The target is a bacterial Smr/MutS family protein, possibly a single domain of it: MSKGHLQIDARIDLHGRRVADAHQAVHDFLKRAHGEGACVVLIVTGKGGARPGTGSAFSDGEIGILRRQAPLWLADPRLRHVVAAFGEASPTHGGAGALYVRLRRR

The starting binder is an antibody Fv: VH: EVQLQESGPSLVKPSQTLSLTCSVTGDSVSLNVWSWIRKFPGNKLEYMGYIFISGRTSYHPSLKSRISITRDTSKNQHYLQLSSVTTEDTATYYCANTDYNYWGEGTLVTVSA VL: DIVLTQSPATLSVTPGDSVSLSCRASQSIDDYLHWYQQKSHESPRLLIKYASTRLSGIPSRFSGSGSGTDFTLSINSVETEDFGMYFCQQSYSSPYTFGGGTKLEIK

Computed backbone of the complex, before any changes:
């Protein structure tokens, strides 16, 4: 039963990860979700900002870096056969702190 | 930290429905993809299917007419039902999340008259 | 379905030997190939993901290589705890499939 306008099949939460680990995790997640036949997935990055250093992402004070970097990772040519489109999630799925990713059909 | 535990009958008669429960602790059943995998006598593994966060399912084509994977968020459990079983369905059944490499201990189900 | 063919079916070795296990896919699966170990009465244990990436906690004597259709798991200097079943598994497309397994046993 649909509760909203967009149903997600899988999600990954990057909050608390170092940037290098998050990049690899996103790559692995998208490849697997694509193989599983997922249609739309959610990448939660966090918004950054309101309380720096409070136990969220820790990579050298780079508040919000995951939010800024994830779109670049999604545009990677190596993921062209996987990622069809992406954009900011609805408020119920995290808004600016998350991305919907529409995966190409296999 | 995340733990999965299968439960259900160890013996099922041919033509009946096999019903198994996977109890999940340390994560929410509604926030991940959950799979069922079985191992036959002779060490052959089969990826039976899985349920997405959305509730959509994907099943192995050979099982599609007989299999159902469901979940109950209030109990934090997911379930396997396999109808019209035969002795060929005798196997050890695992619930898993293979994205994060979480596996239950497995439960042997024997289908025998 | 993508068929994964493992060879040999059984490999009998003495501890200290080095071995290679083969997995061949019926079509290209890029690097979407994973290796599991399963000992008697245990759940499968993921060793290598995406052809060559060893999981944390897996001994360095395990390594994986290959892409496309031909993949290899190598074990340098087999130890007594390494005996058991080894399976390859593809995640390129549904349905996911496993190879038939290689039994690594003591000579």

The site on the target comprises a loop and strand from Gln7 to Ile12, a helix presenting Asp28, Lys31, Arg32, Gly35 and Glu36, the following loop from Gly37 to Cys39, and the terminal Arg106. Numbering is sequential along each chain and follows no antibody scheme.

Nothing here is measured: all structures and effects on binding are a model's predictions. Each step makes one substitution in the incumbent, the best design so far, and is judged against it.

Step 1, light-chain Tyr50→Gln in CDR-L2, leaves predicted binding about the same. The tyrosine lies against the target's Asp28 and Lys31 and hydrogen-bonds to the Asp28 backbone, whereas glutamine only grazes them. The ring's contacts appear dispensable, but a tie does not displace the incumbent.

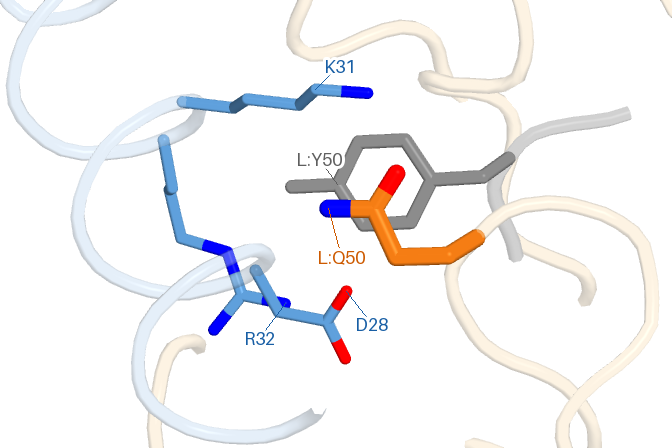
Light-chain Tyr50→Gln, with the old side chain in gray, the new one in orange and target Asp28, Lys31 and Arg32 in blue. Here and below, any dashes link polar atoms that lie close in one sampled model; a bond that most other predictions lack is treated as absent in the text.

In step 2, light-chain Ser93→Asn in CDR-L3 is predicted to be neutral. Serine scarcely reaches the target's Gly35 and Arg106, while the longer asparagine hydrogen-bonds to Arg106. The new bond may only repay the cost of taking both groups away from water. Serine stays.

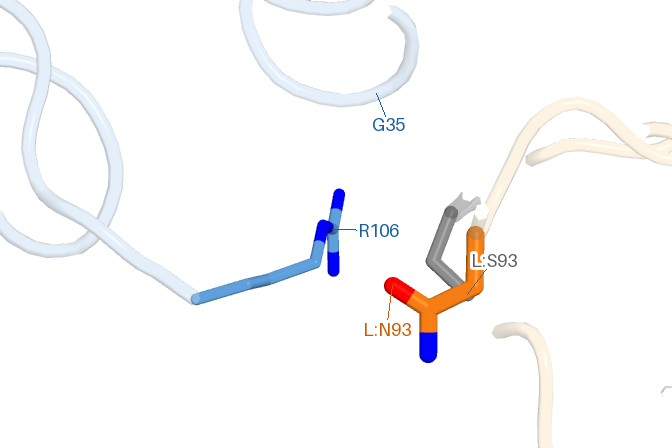
Light-chain Ser93→Asn beside target Gly35 and Arg106.

Step 3, heavy-chain Tyr50→Glu in CDR-H2, brings a large predicted loss. Tyrosine rests on the target's Glu36 and hydrogen-bonds to its backbone; with glutamate, the complex cannot be modelled reliably. Repulsion between the two carboxylates is a plausible cause, and the substitution is dropped.

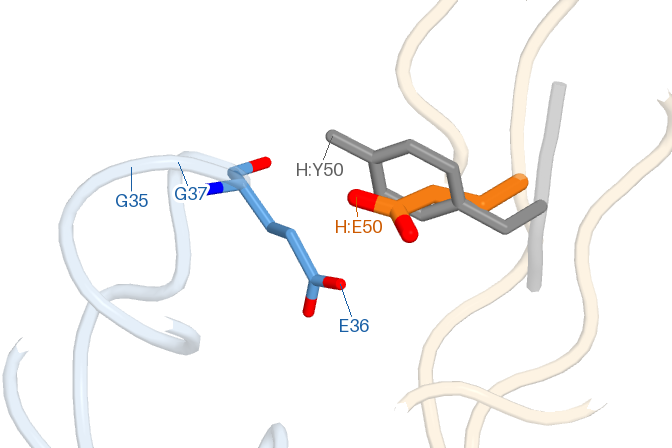
Heavy-chain Tyr50→Glu with target Gly35, Glu36 and Gly37.

Heavy-chain Phe52→Met, also in CDR-H2, gives a large predicted loss in step 4. The phenyl ring sits against the target's Asp9, Glu36 and Ala38, but the methionine variant has no dependable placement. In this background, a flexible side chain may fail to supply the support of a rigid ring. The starting design stands.

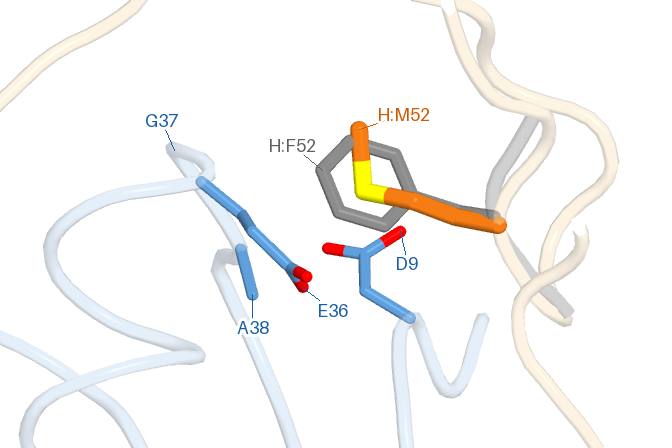
Heavy-chain Phe52→Met among target Asp9, Glu36, Gly37 and Ala38.

Step 5 tries heavy-chain Tyr50→Ser, and the prediction hardly moves. Serine gives up the tyrosine's hydrogen bond and most of its contact with the target's Glu36. Meanwhile, heavy-chain Ser58 bonds to the Glu36 backbone and light-chain Tyr32 to the target's His81, perhaps compensating. Since the ring can go, the loss in step 3 more likely reflects the added charge. The incumbent is unchanged.

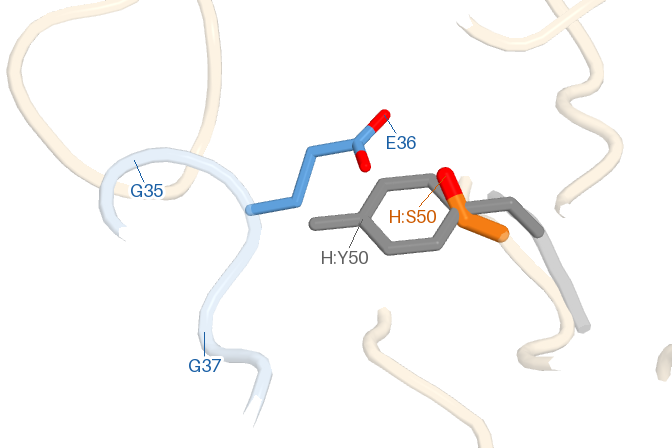
Heavy-chain Tyr50→Ser near target Gly35, Glu36 and Gly37.

Step 6, light-chain Tyr32→Asp in CDR-L1, yields a predicted gain. Where tyrosine simply leans on the target's Lys31, aspartate forms a salt bridge, joining the one from light-chain Asp31. Light-chain Tyr92 also adds a hydrogen bond to the target's Arg106. The lysine seems better served by a second opposite charge than by a ring, and this variant becomes the incumbent.

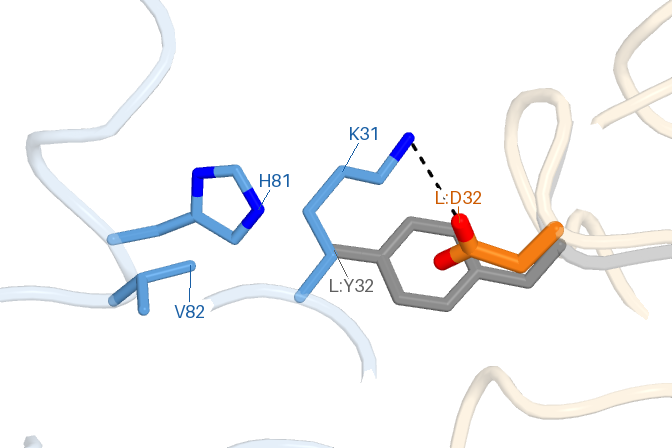
Light-chain Tyr32→Asp with target Lys31, His81 and Val82.

With light-chain Ser94→Asn in CDR-L3, step 7 produces a large predicted loss. The serine's backbone hydrogen-bonds to that of the target's Gly35, and the asparagine variant cannot be placed with confidence. Asparagine has the same backbone groups, so the difficulty may be a lack of room where the two main chains meet. Serine is retained.

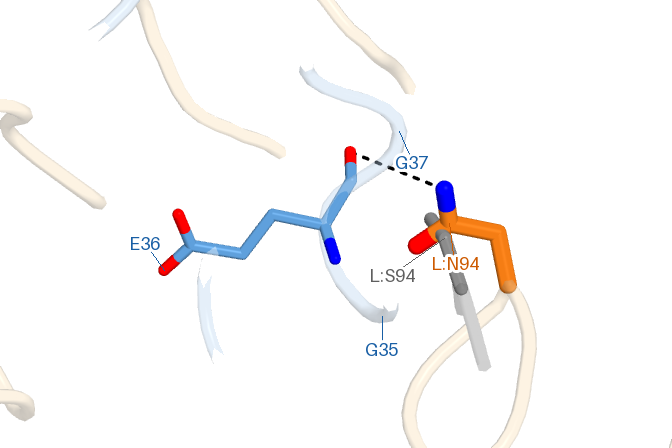
Light-chain Ser94→Asn beside target Gly35, Glu36 and Gly37.

In step 8, heavy-chain Asp99→Ser in CDR-H3 is a predicted gain. Aspartate packs against the target's Arg32 and forms a salt bridge with it, but also lies near the target's negative Glu36. Serine only brushes both, while light-chain Tyr96 picks up packing and a hydrogen bond with Arg32. Relief of repulsion, helped by these new contacts, probably outweighs the lost salt bridge. The substitution is carried forward.

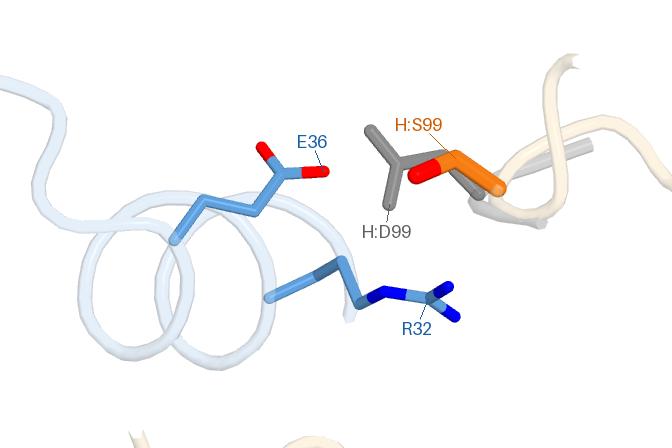
Heavy-chain Asp99→Ser with target Arg32 and Glu36.

Step 9 makes heavy-chain Phe52→Asp, at a large predicted loss. The ring now contacts the target's Asp9, Glu36, Gly37 and Ala38, whereas aspartate gives no trustworthy model of the complex. It presumably both removes packing surface and puts a negative charge between two others. The incumbent holds.

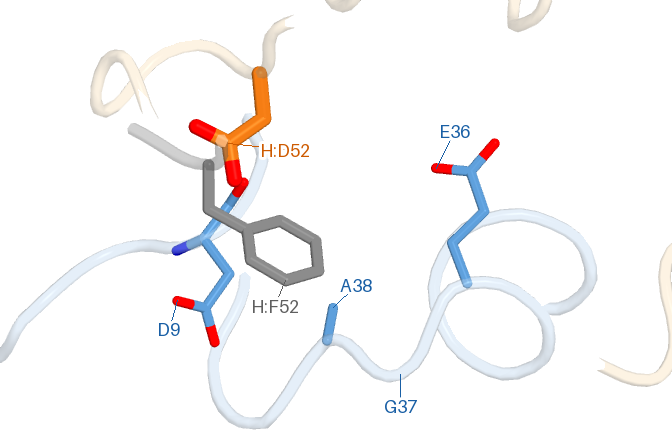
Heavy-chain Phe52→Asp among target Asp9, Glu36, Gly37 and Ala38.

Step 10 repeats heavy-chain Phe52→Met on the present incumbent, with little predicted change. Of the ring's four target partners, methionine keeps Asp9 and Ala38, and heavy-chain Arg56 adds packing against Asp9. The contrast with step 4 suggests that the two substitutions adopted since then steady the interface enough to tolerate methionine. A substitution's effect can thus depend on its background. Phenylalanine remains.

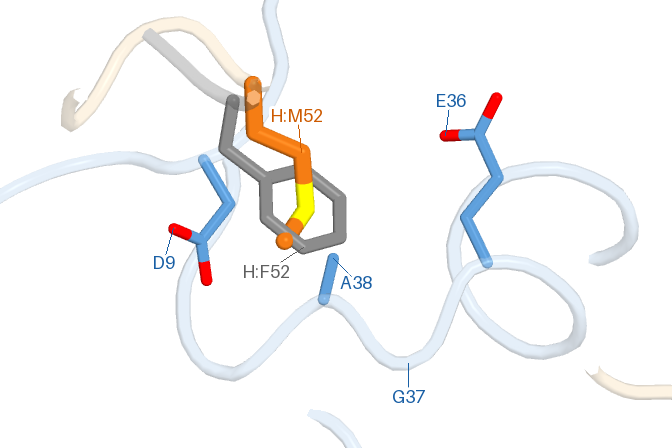
Heavy-chain Phe52→Met with target Asp9, Glu36, Gly37 and Ala38.

Light-chain Tyr96→Phe in CDR-L3 brings a predicted gain in step 11. Removing the hydroxyl costs hydrogen bonds to the target's Arg32 and Glu36, but the ring still packs against both and against Gly35. Heavy-chain Tyr47, in the framework, now hydrogen-bonds to Arg32, while light-chain Ser91 loses its packing there. The ring appears to be the useful part, with another tyrosine able to satisfy the arginine. This design takes over as incumbent.

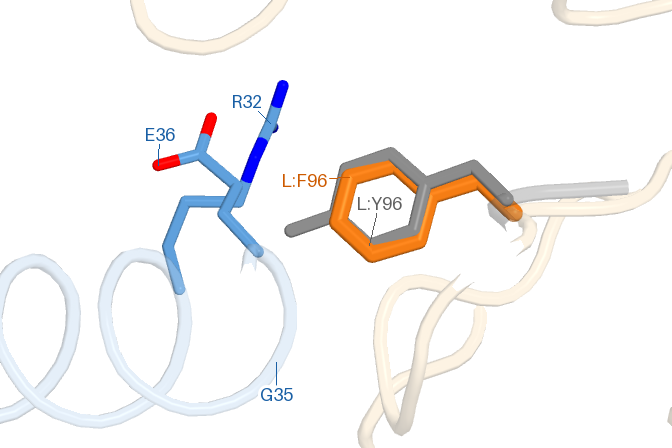
Light-chain Tyr96→Phe near target Arg32, Gly35 and Glu36.

For heavy-chain Phe52→Trp, step 12, a large loss is predicted. Tryptophan touches the same four target residues as phenylalanine, so the contacts do not explain the result. The bulkier ring may strain the fit. It is not kept.

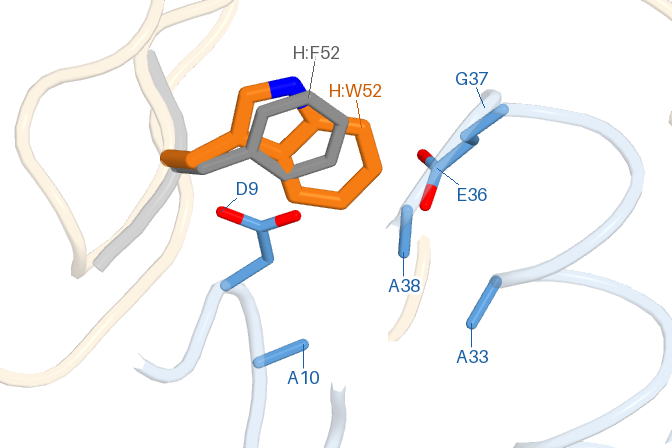
Heavy-chain Phe52→Trp among target Asp9, Ala10, Ala33, Glu36, Gly37 and Ala38.

Step 13, light-chain Tyr92→Phe in CDR-L3, makes no appreciable predicted difference. The side-chain hydrogen bond to the target's Arg106 disappears, while the backbone bond and packing persist. As in step 2, an extra bond to this arginine seems worth little. The incumbent keeps tyrosine.

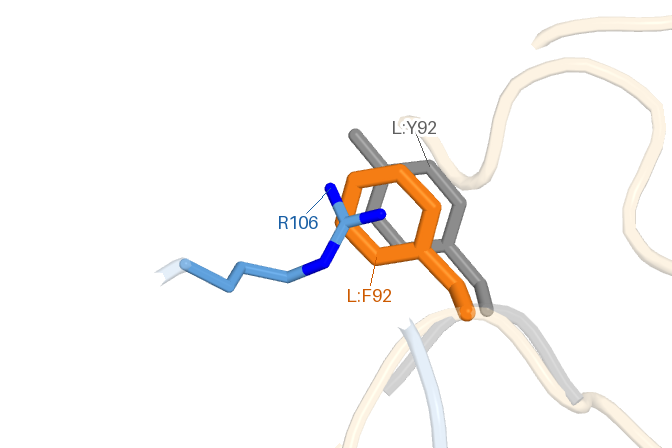
Light-chain Tyr92→Phe beside target Arg106.

In step 14, heavy-chain Phe52→His leads to a predicted loss. Histidine still meets the target's Asp9, Glu36 and Ala38 but no longer packs against Gly37, and heavy-chain Ser54 gains contact with the target's Gln7. A smaller, more polar ring probably fills this space less well, and it is set aside.

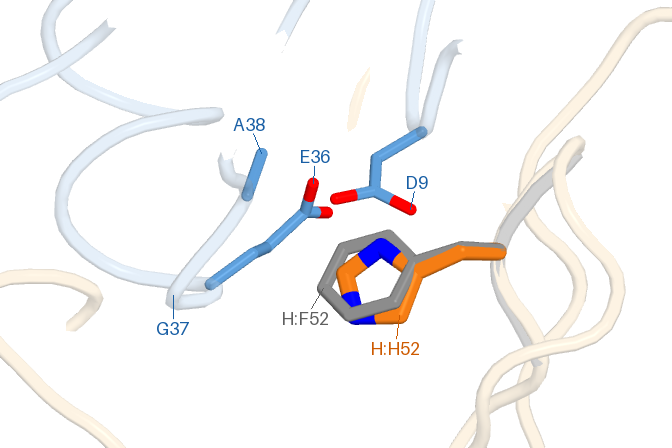
Heavy-chain Phe52→His with target Asp9, Glu36, Gly37 and Ala38.

Step 15 introduces light-chain Ser91→Pro in CDR-L3, and predicted binding stays level. Serine makes only glancing contact with the target's Lys31, Arg32 and Gly35, and proline with the latter two, so little seems to be at stake. The incumbent stands.

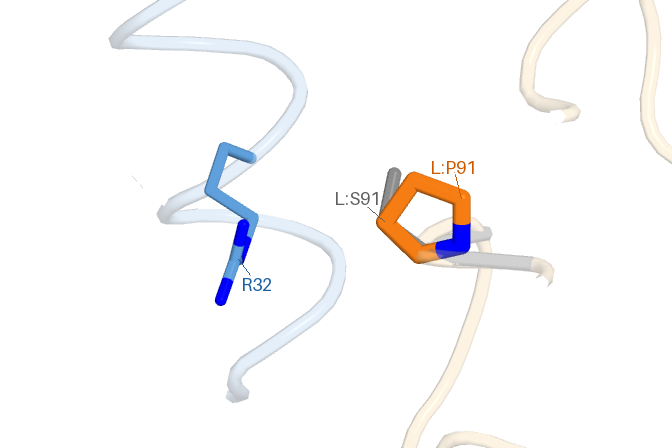
Light-chain Ser91→Pro near target Arg32.

The best design overall combines light-chain Tyr32→Asp, heavy-chain Asp99→Ser and light-chain Tyr96→Phe. It shows a large predicted gain over the start, with a confidently modelled interface.

Its sequence is: VH: EVQLQESGPSLVKPSQTLSLTCSVTGDSVSLNVWSWIRKFPGNKLEYMGYIFISGRTSYHPSLKSRISITRDTSKNQHYLQLSSVTTEDTATYYCANTSYNYWGEGTLVTVSA VL: DIVLTQSPATLSVTPGDSVSLSCRASQSIDDDLHWYQQKSHESPRLLIKYASTRLSGIPSRFSGSGSGTDFTLSINSVETEDFGMYFCQQSYSSPFTFGGGTKLEIK

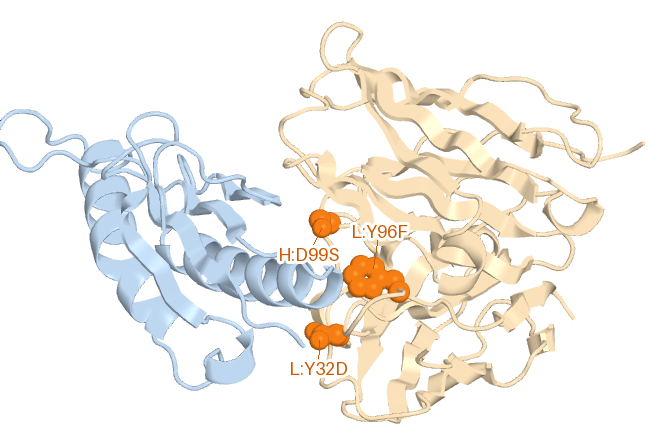
The whole final complex, with the target in pale blue, the binder in pale orange and the side chains that differ from the start as orange spheres.

In this modelled interface, heavy-chain Ile53 and Ser54 pair with the backbone of the target's Asp9 and Ile8, and heavy-chain Arg56 forms a salt bridge with Asp9, although no step tests these positions. Beside them, the predictions favor phenylalanine at heavy-chain position 52. Methionine is tolerated there only in an improved background, and tryptophan, histidine and aspartate are disfavored.

Along the target's helix, the predictions favor acidic side chains at light-chain positions 31 and 32, facing Lys31. The target's Arg32, with Glu36 close by, appears to prefer neutral hydrogen-bond partners, supplied in the final model by heavy-chain Tyr47, Thr98 and Ser99. A nonpolar ring suits light-chain position 96, and a small serine suits light-chain position 94, against the target's Gly35. Extra side-chain hydrogen bonds to the target's Arg106 offer little. What the predictions advise avoiding is added bulk at light-chain position 94 or heavy-chain position 52, and negative charge at heavy-chain positions 50, 52 and 99, all near the target's Glu36.